A binder for this site has to cover exposed nonpolar side chains while accommodating the charged groups and bare backbone among them. The target is a HigA family addiction module antitoxin from an uncultured Roseobacter species, and the binder is an 87-residue helical miniprotein.

Target sequence: MIALANPRHPREILSVEFIDKMKLTSKSVADSVFLAEDDIESIIAGTIDFTADLALRLSAFFGTTPDFWTALQQSYDLSLVRGNDRLQAKLGRIVPTMAIDIQRSTPY

Starting binder: SSLKEFAEELYEDLEEGIDLIKNPKAKKQLRKQLDKFREILEKVDENPDDPEKAKERRRALYDLYAQMVKQYDFIVDILEREKREAQ

The predicted pose of the binder on its target:
Amino acid sequence: MIALANPRHPREILSVEFIDKMKLTSKSVADSVFLAEDDIESIIAGTIDFTADLALRLSAFFGTTPDFWTALQQSYDLSLVRGNDRLQAKLGRIVPTMAIDIQRSTPY
Amino acid sequence: SSLKEFAEELYEDLEEGIDLIKNPKAKKQLRKQLDKFREILEKVDENPDDPEKAKERRRALYDLYAQMVKQYDFIVDILEREKREAQ
């Protein structure tokens, strides 16, 4: 994105706004959501992604919606890929289907 | 809270992104949505007087932040499409 900063990564939100602010630990969160401590630590370290399964567990424990977590992860994933110059060049060469059909199309 | 600060940062980014949009209809609609986000941000009080009010405030902020993130992605998509169309 040219001028826009990316939203905060969900691992930062989980670590800062939830775990640290609520004075919890990775172990206490993991125990509460029926995961291993390593799973929570890996999520915070950024070595694994926020999955739908994790989103449901965290939403039940912290009182968010599952969408809160999945929207943040999706936004980060898009931002990472959008920063790839090789992909951006390829996107510029993709012809949208609607553009191909516009002059010849009639309503269905 | 730190999430409120993140939301305020994101709000400014949304505003900047909307200003860059060329499509006037999209820009107008997104500014109306941004005004709604501002109203919620202004109502979020950092000093809640009881636990139930604090819980409701946190929930509202979580929901707002998720909506703002979705709006960010939508704005970025518009801007990228406009850039490609100008080429």

All structures and binding changes here are computed, with none measured in the lab. Each design is compared with the reference, the best design so far. Residues belong to the binder unless marked as the target's.

## Design 1

Q: E15 has no steady target contact, while E80 salt-bridges target R82 and hydrogen-bonds to target Q88. Are E15K and E80L likely to hurt the interaction?

A: No, they are predicted to help, and this becomes the reference. K15 stays free, while L80 packs against target M1, R82 and Q88. Nonpolar packing may be worth more here than an exposed salt bridge, though neither replacement is tested alone.

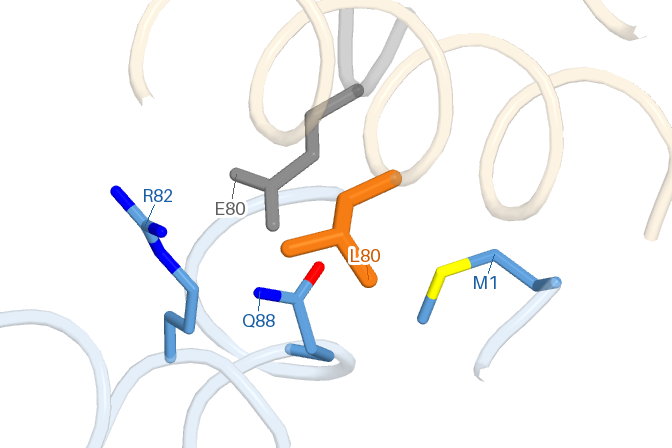
E80L beside target M1, R82 and Q88, with the old side chain gray, the new one orange and target residues blue. Each close-up shows one of several predicted models, with close polar atoms joined by dashes; the description keeps to bonds found in a majority of the models.

## Design 2

Q: G17 grazes target L4, and Y65 rests on target I13, F68 and L72. Can I order G17K with Y65H without losing binding?

A: No, predicted binding drops. K17 only brushes target A3, H65 keeps just target F68, and E9 loses its salt bridge to target R8. Histidine may cover this nonpolar patch poorly, but G17K could contribute.

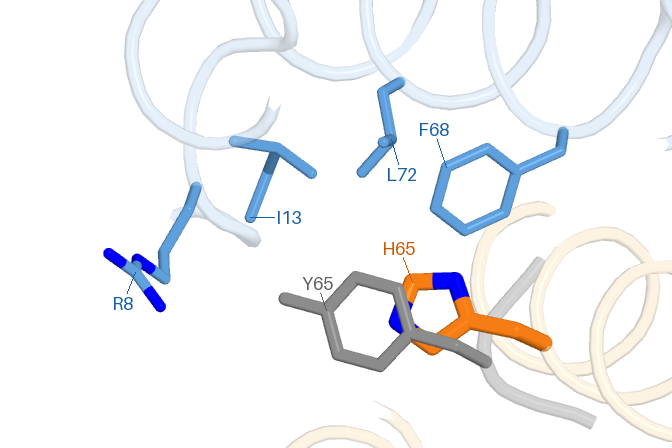
Y65H with target I13, F68 and L72.

## Design 3

Q: Y62 lies against target F18, G63, T64 and F68. How would you describe the impact of Y62F?

A: Negative, the model predicts. The ring keeps these neighbors except target G63. The hydroxyl may improve the fit, although it has no steady hydrogen bond in the reference.

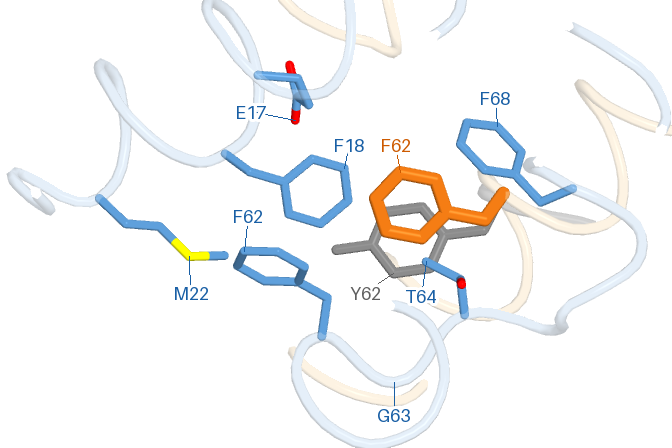
Y62F with target F18, G63, T64 and F68.

## Design 4

Q: Y62 touches target F18, G63, T64 and F68, and V69 sits against target P7 and L72. Would Y62Q with V69F hurt?

A: Yes, severely, by prediction. The binder has no reliable placement. Losing a ring at 62, crowding at 69, or both could be responsible.

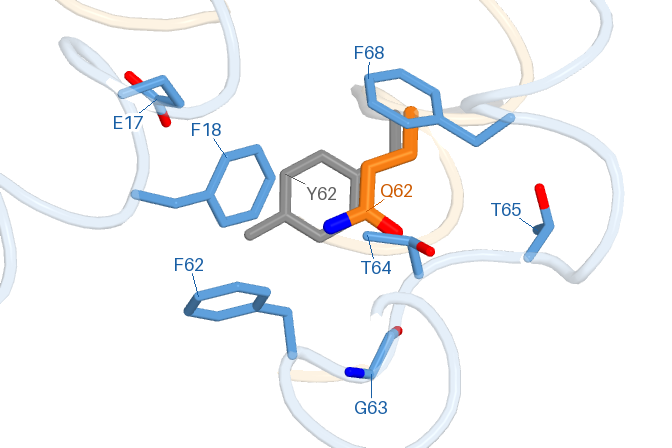
Y62Q with target F18, T64 and F68.

## Design 5

Q: L3 touches target I13, E17 and F68. Can I order L3I without losing binding?

A: Yes, binding is expected to hold steady, and the reference stays. I3 loses target I13 but retains target E17 and F68, including a backbone hydrogen bond to the former. A similar nonpolar side chain apparently suffices.

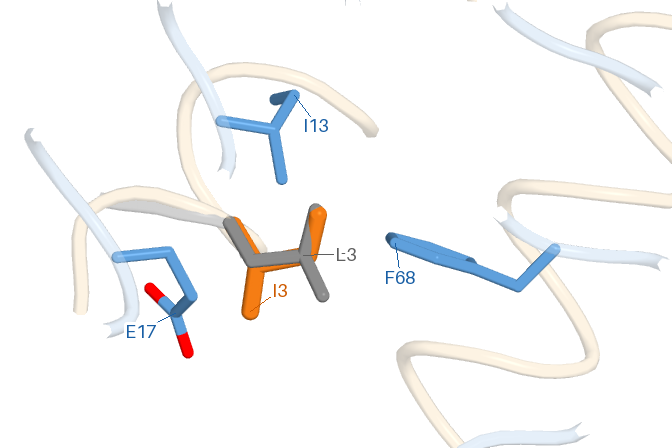
L3I with target I13, E17 and F68.

## Design 6

Q: V76 leans on target R82. What impact does V76D have?

A: A negative one, in the model. D76 adds a salt bridge to that arginine, while R84 loses target L91. The new ion pair may not repay the cost of stripping water from a carboxylate.

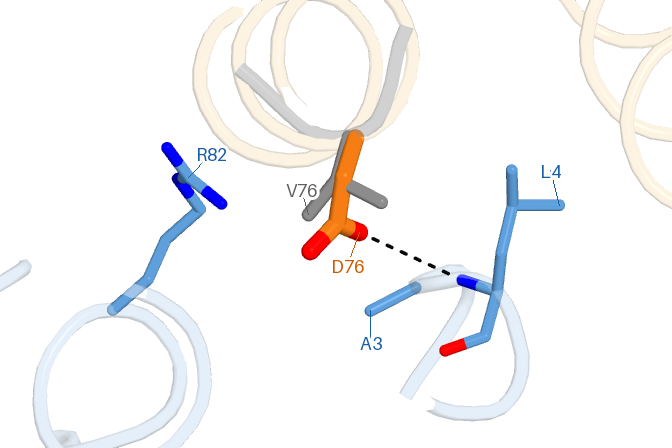
V76D with target L4 and R82.

## Design 7

Q: K70 salt-bridges target D67 and packs against target A71. Is K70S likely to hurt?

A: Yes, weaker binding is predicted. S70 has no lasting target contact, presumably because it lacks both lysine's reach and its charge.

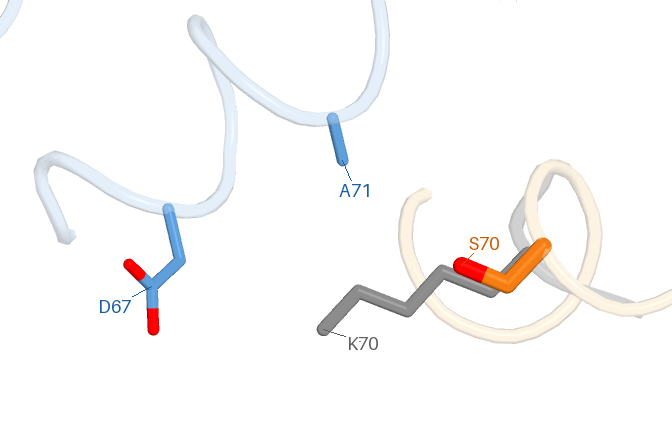
K70S with target D67 and A71.

## Design 8

Q: V69 nestles against target P7 and L72. Can I order V69E without losing binding?

A: No, predicted binding falls sharply, and no dependable bound arrangement emerges. Glutamate probably forces a charge into a tight, nonpolar spot.

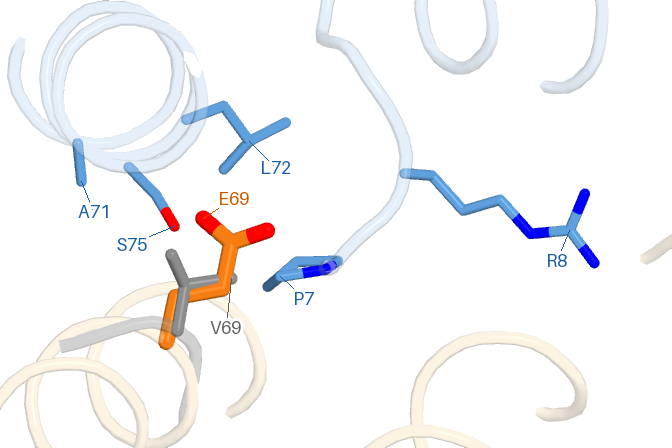
V69E laid onto the reference's pose, with target P7 and L72.

## Design 9

Q: D73 hydrogen-bonds to target S75 and salt-bridges target R82. How would you describe the impact of D73N?

A: Strongly negative, by prediction. N73 hydrogen-bonds to both, and D77 takes up a salt bridge with the arginine, but V69 and Y72 lose some packing on the target's N-terminal loop. The charge seems to matter at this particular position.

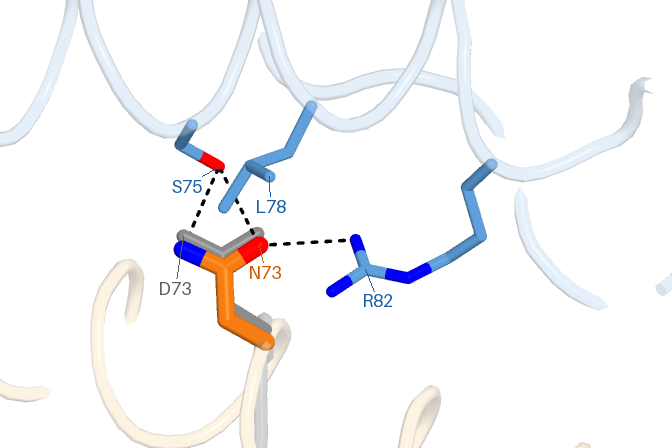
D73N with target S75, L78 and R82.

## Design 10

Q: V76 rests on target R82. Is V76E likely to hurt?

A: Yes, the model expects it to. E76 touches the arginine without a salt bridge, and Y72 loses its hydrogen bond to the backbone of target A5. Together with V76D, this suggests that a compact nonpolar residue suits this spot better than an acid.

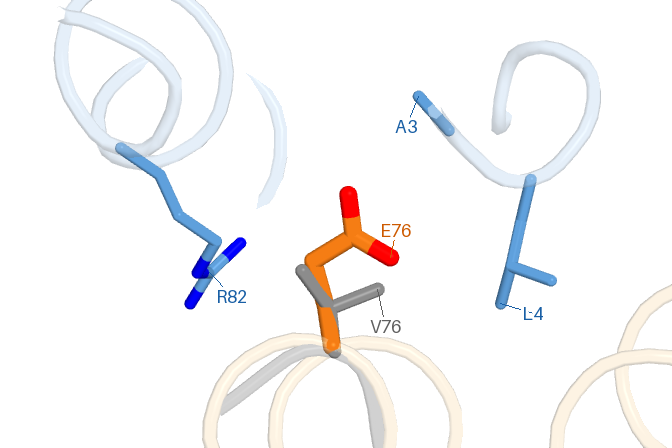
V76E with target L4 and R82.

## Design 11

Q: Y62 and Y65 share target F68 and between them also cover target I13, F18, G63, T64 and L72. Can I order Y62I with Y65V without losing binding?

A: No, a large drop is predicted. I62 keeps most of its contacts, V65 reaches only target F68, and V69 loses target P7 and L72. The smaller side chains probably leave the patch underfilled, though their effects cannot be separated.

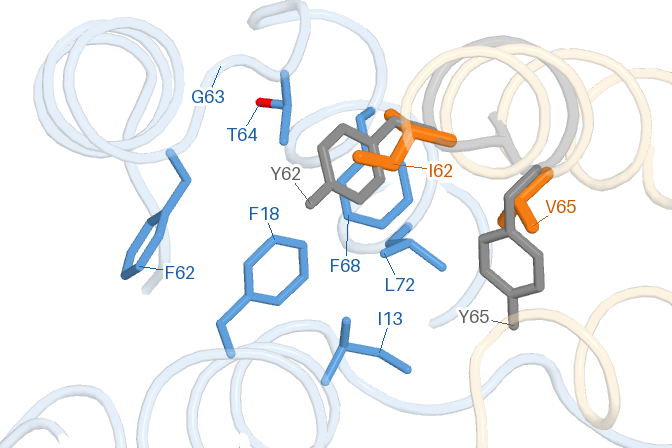
Y62I and Y65V with target I13, F18, F68 and L72.

## Design 12

Q: D63 skims target T65, while R84 hydrogen-bonds to target Q88 and packs against target L91. What impact do D63Y and R84K have?

A: A strongly negative one, in the model. Y63 finds no steady partner, and K84 shifts to target G92 and the backbone of target I94. Arginine's broad, flat tip may fit better, but either replacement could cause the drop.

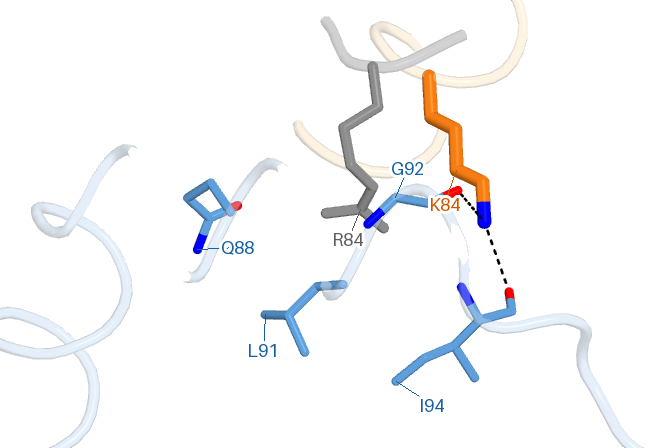
R84K with target Q88, L91, G92 and I94.

## Design 13

Q: L3 meets target I13, E17 and F68, and A66 also lies on target F68. Would L3R with A66H hurt?

A: Yes, predicted binding suffers greatly, and the binder's position becomes uncertain. Both replacements bring larger, polar groups to a nonpolar surface, so either might disrupt it.

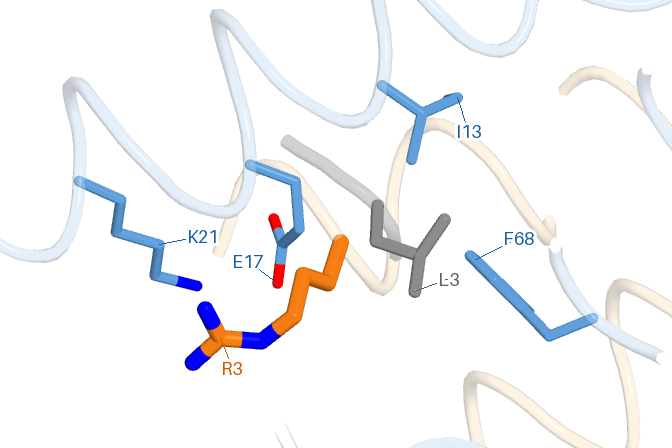
L3R laid onto the reference's pose, with target I13, E17 and F68.

## Design 14

Q: Y65 covers target I13, F68 and L72. Can I order Y65F without losing binding?

A: No, the predicted loss is large. F65 loses target I13, V69 loses target P7, and Y72 loses packing on target A5 and N6. The hydroxyl may help seat the helix, but the contacts do not explain why it matters so much.

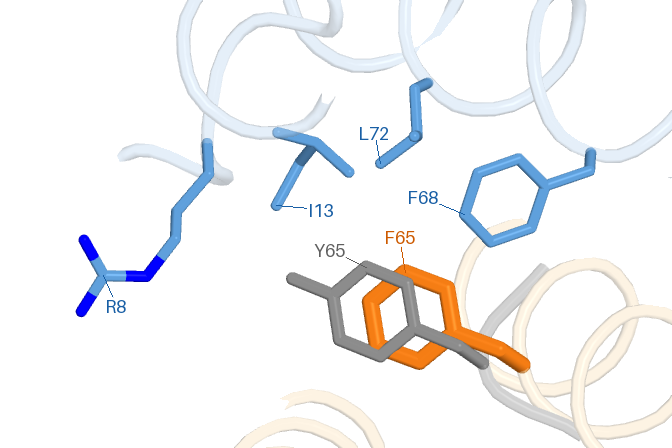
Y65F with target R8, I13, F68 and L72.

## Design 15

Q: V69 fits against target P7 and L72. How would you describe the impact of V69Y?

A: Strongly negative, the model predicts. Y69 keeps both, adds target S75 and hydrogen-bonds to the backbone of target R8. However, K70 loses target A71 and Y72 loses packing on target N6, suggesting that the bulky ring displaces its neighbors.

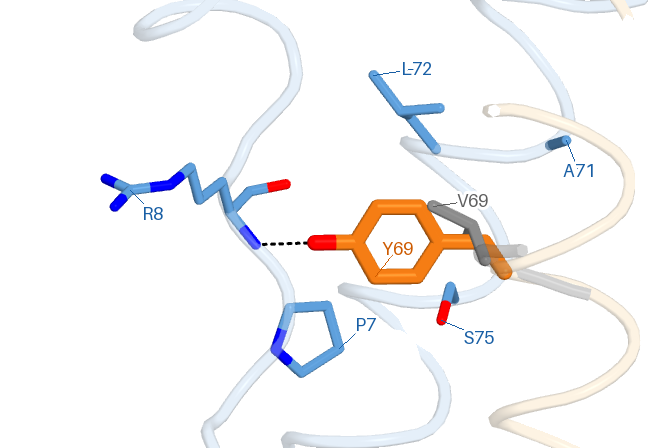
V69Y with target P7, R8, L72 and S75.

## Design 16

Q: D63 grazes target T65, while Y72 lies along target L4 to P7, hydrogen-bonding to target A5 and N6. Are D63T and Y72L likely to hurt?

A: Yes, greatly, by prediction. T63 has no steady contact, and L72 only brushes target L4 and A5. Losing the ring and its hydrogen bonds is the likelier cause, though it is not isolated.

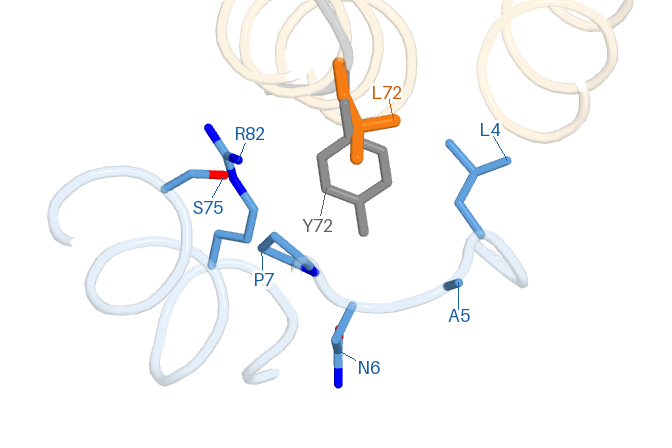
Y72L with target L4, A5, N6 and P7.

## Design 17

Q: E42, on the second helix, makes no steady target contact. Can I order E42D without losing binding?

A: Yes, predicted binding is about the same, and the reference stays. D42 keeps the charge and remains clear of the target, which probably explains the tolerance.

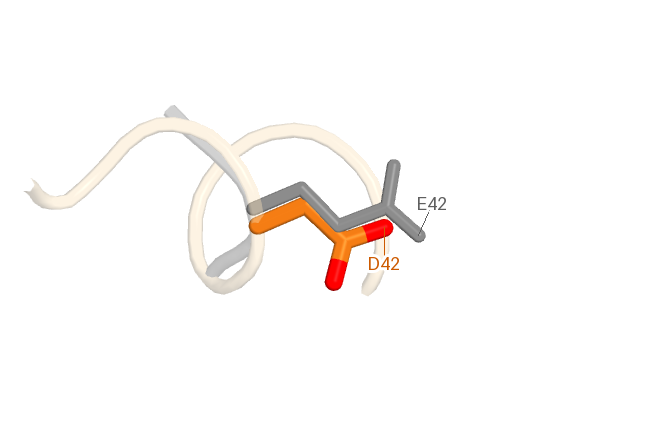
E42D, with no target residue close enough to draw.

## Design 18

Q: D13 lightly touches target L4 and A5. What impact does D13N have?

A: A positive one, in the model, making this the new reference. N13 hydrogen-bonds to the backbone of target A5, and Y72 gains a bond to that of target L4. A neutral amide, able to donate as well as accept, likely suits this loop better than a carboxylate.

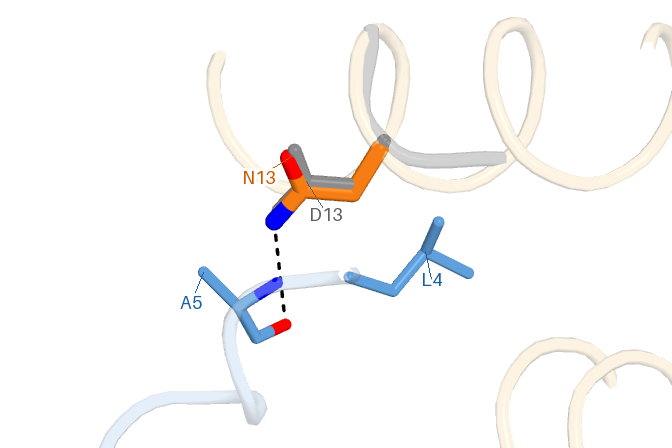
D13N with target L4 and A5.

## Design 19

Q: E39 has no steady target contact, and Y62 now touches target F18, T64 and F68. Would E39K with Y62F hurt?

A: Yes, weaker binding is predicted. K39 stays free and position 62 keeps its contacts, but Y65 loses target I13. This agrees with the earlier result for Y62F alone, although E39K may contribute.

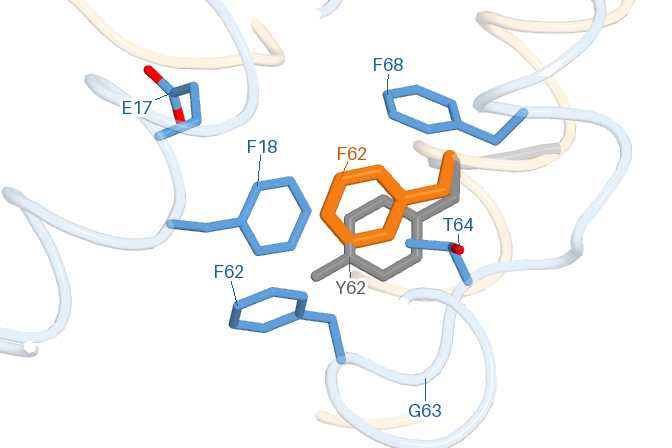
Y62F with target F18, T64 and F68.

## What this target wants

The best design overall is design 18, which carries D13N, E15K and E80L and is predicted to bind better than the starting binder.

Final binder: SSLKEFAEELYENLKEGIDLIKNPKAKKQLRKQLDKFREILEKVDENPDDPEKAKERRRALYDLYAQMVKQYDFIVDILLREKREAQ

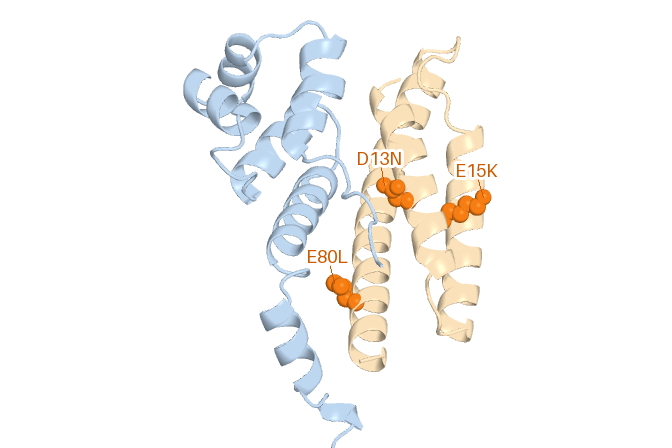
The final complex, with the target pale blue, the binder pale orange and side chains that differ from the start as orange spheres.

The predictions favor an interface carried mainly by the third helix. Tyrosines at 62 and 65 cover the patch around target F68, and compact V69 fits against target P7 and L72. K70 and D73 supply opposite charges for target D67 and R82, while V76 provides nonpolar packing. Y72, L80 and R84 also appear worth keeping, though they were changed only in paired replacements. On the first helix, the predictions favor leucine or isoleucine at 3 and asparagine at 13, facing the target's N-terminal backbone.

They disfavor removing the hydroxyl at 62 or 65, putting bulk or charge at 69, shortening K70 to serine, neutralizing D73 and placing an acid at 76. An added salt bridge or hydrogen bond does not guarantee better predicted binding, especially when neighboring residues lose contacts.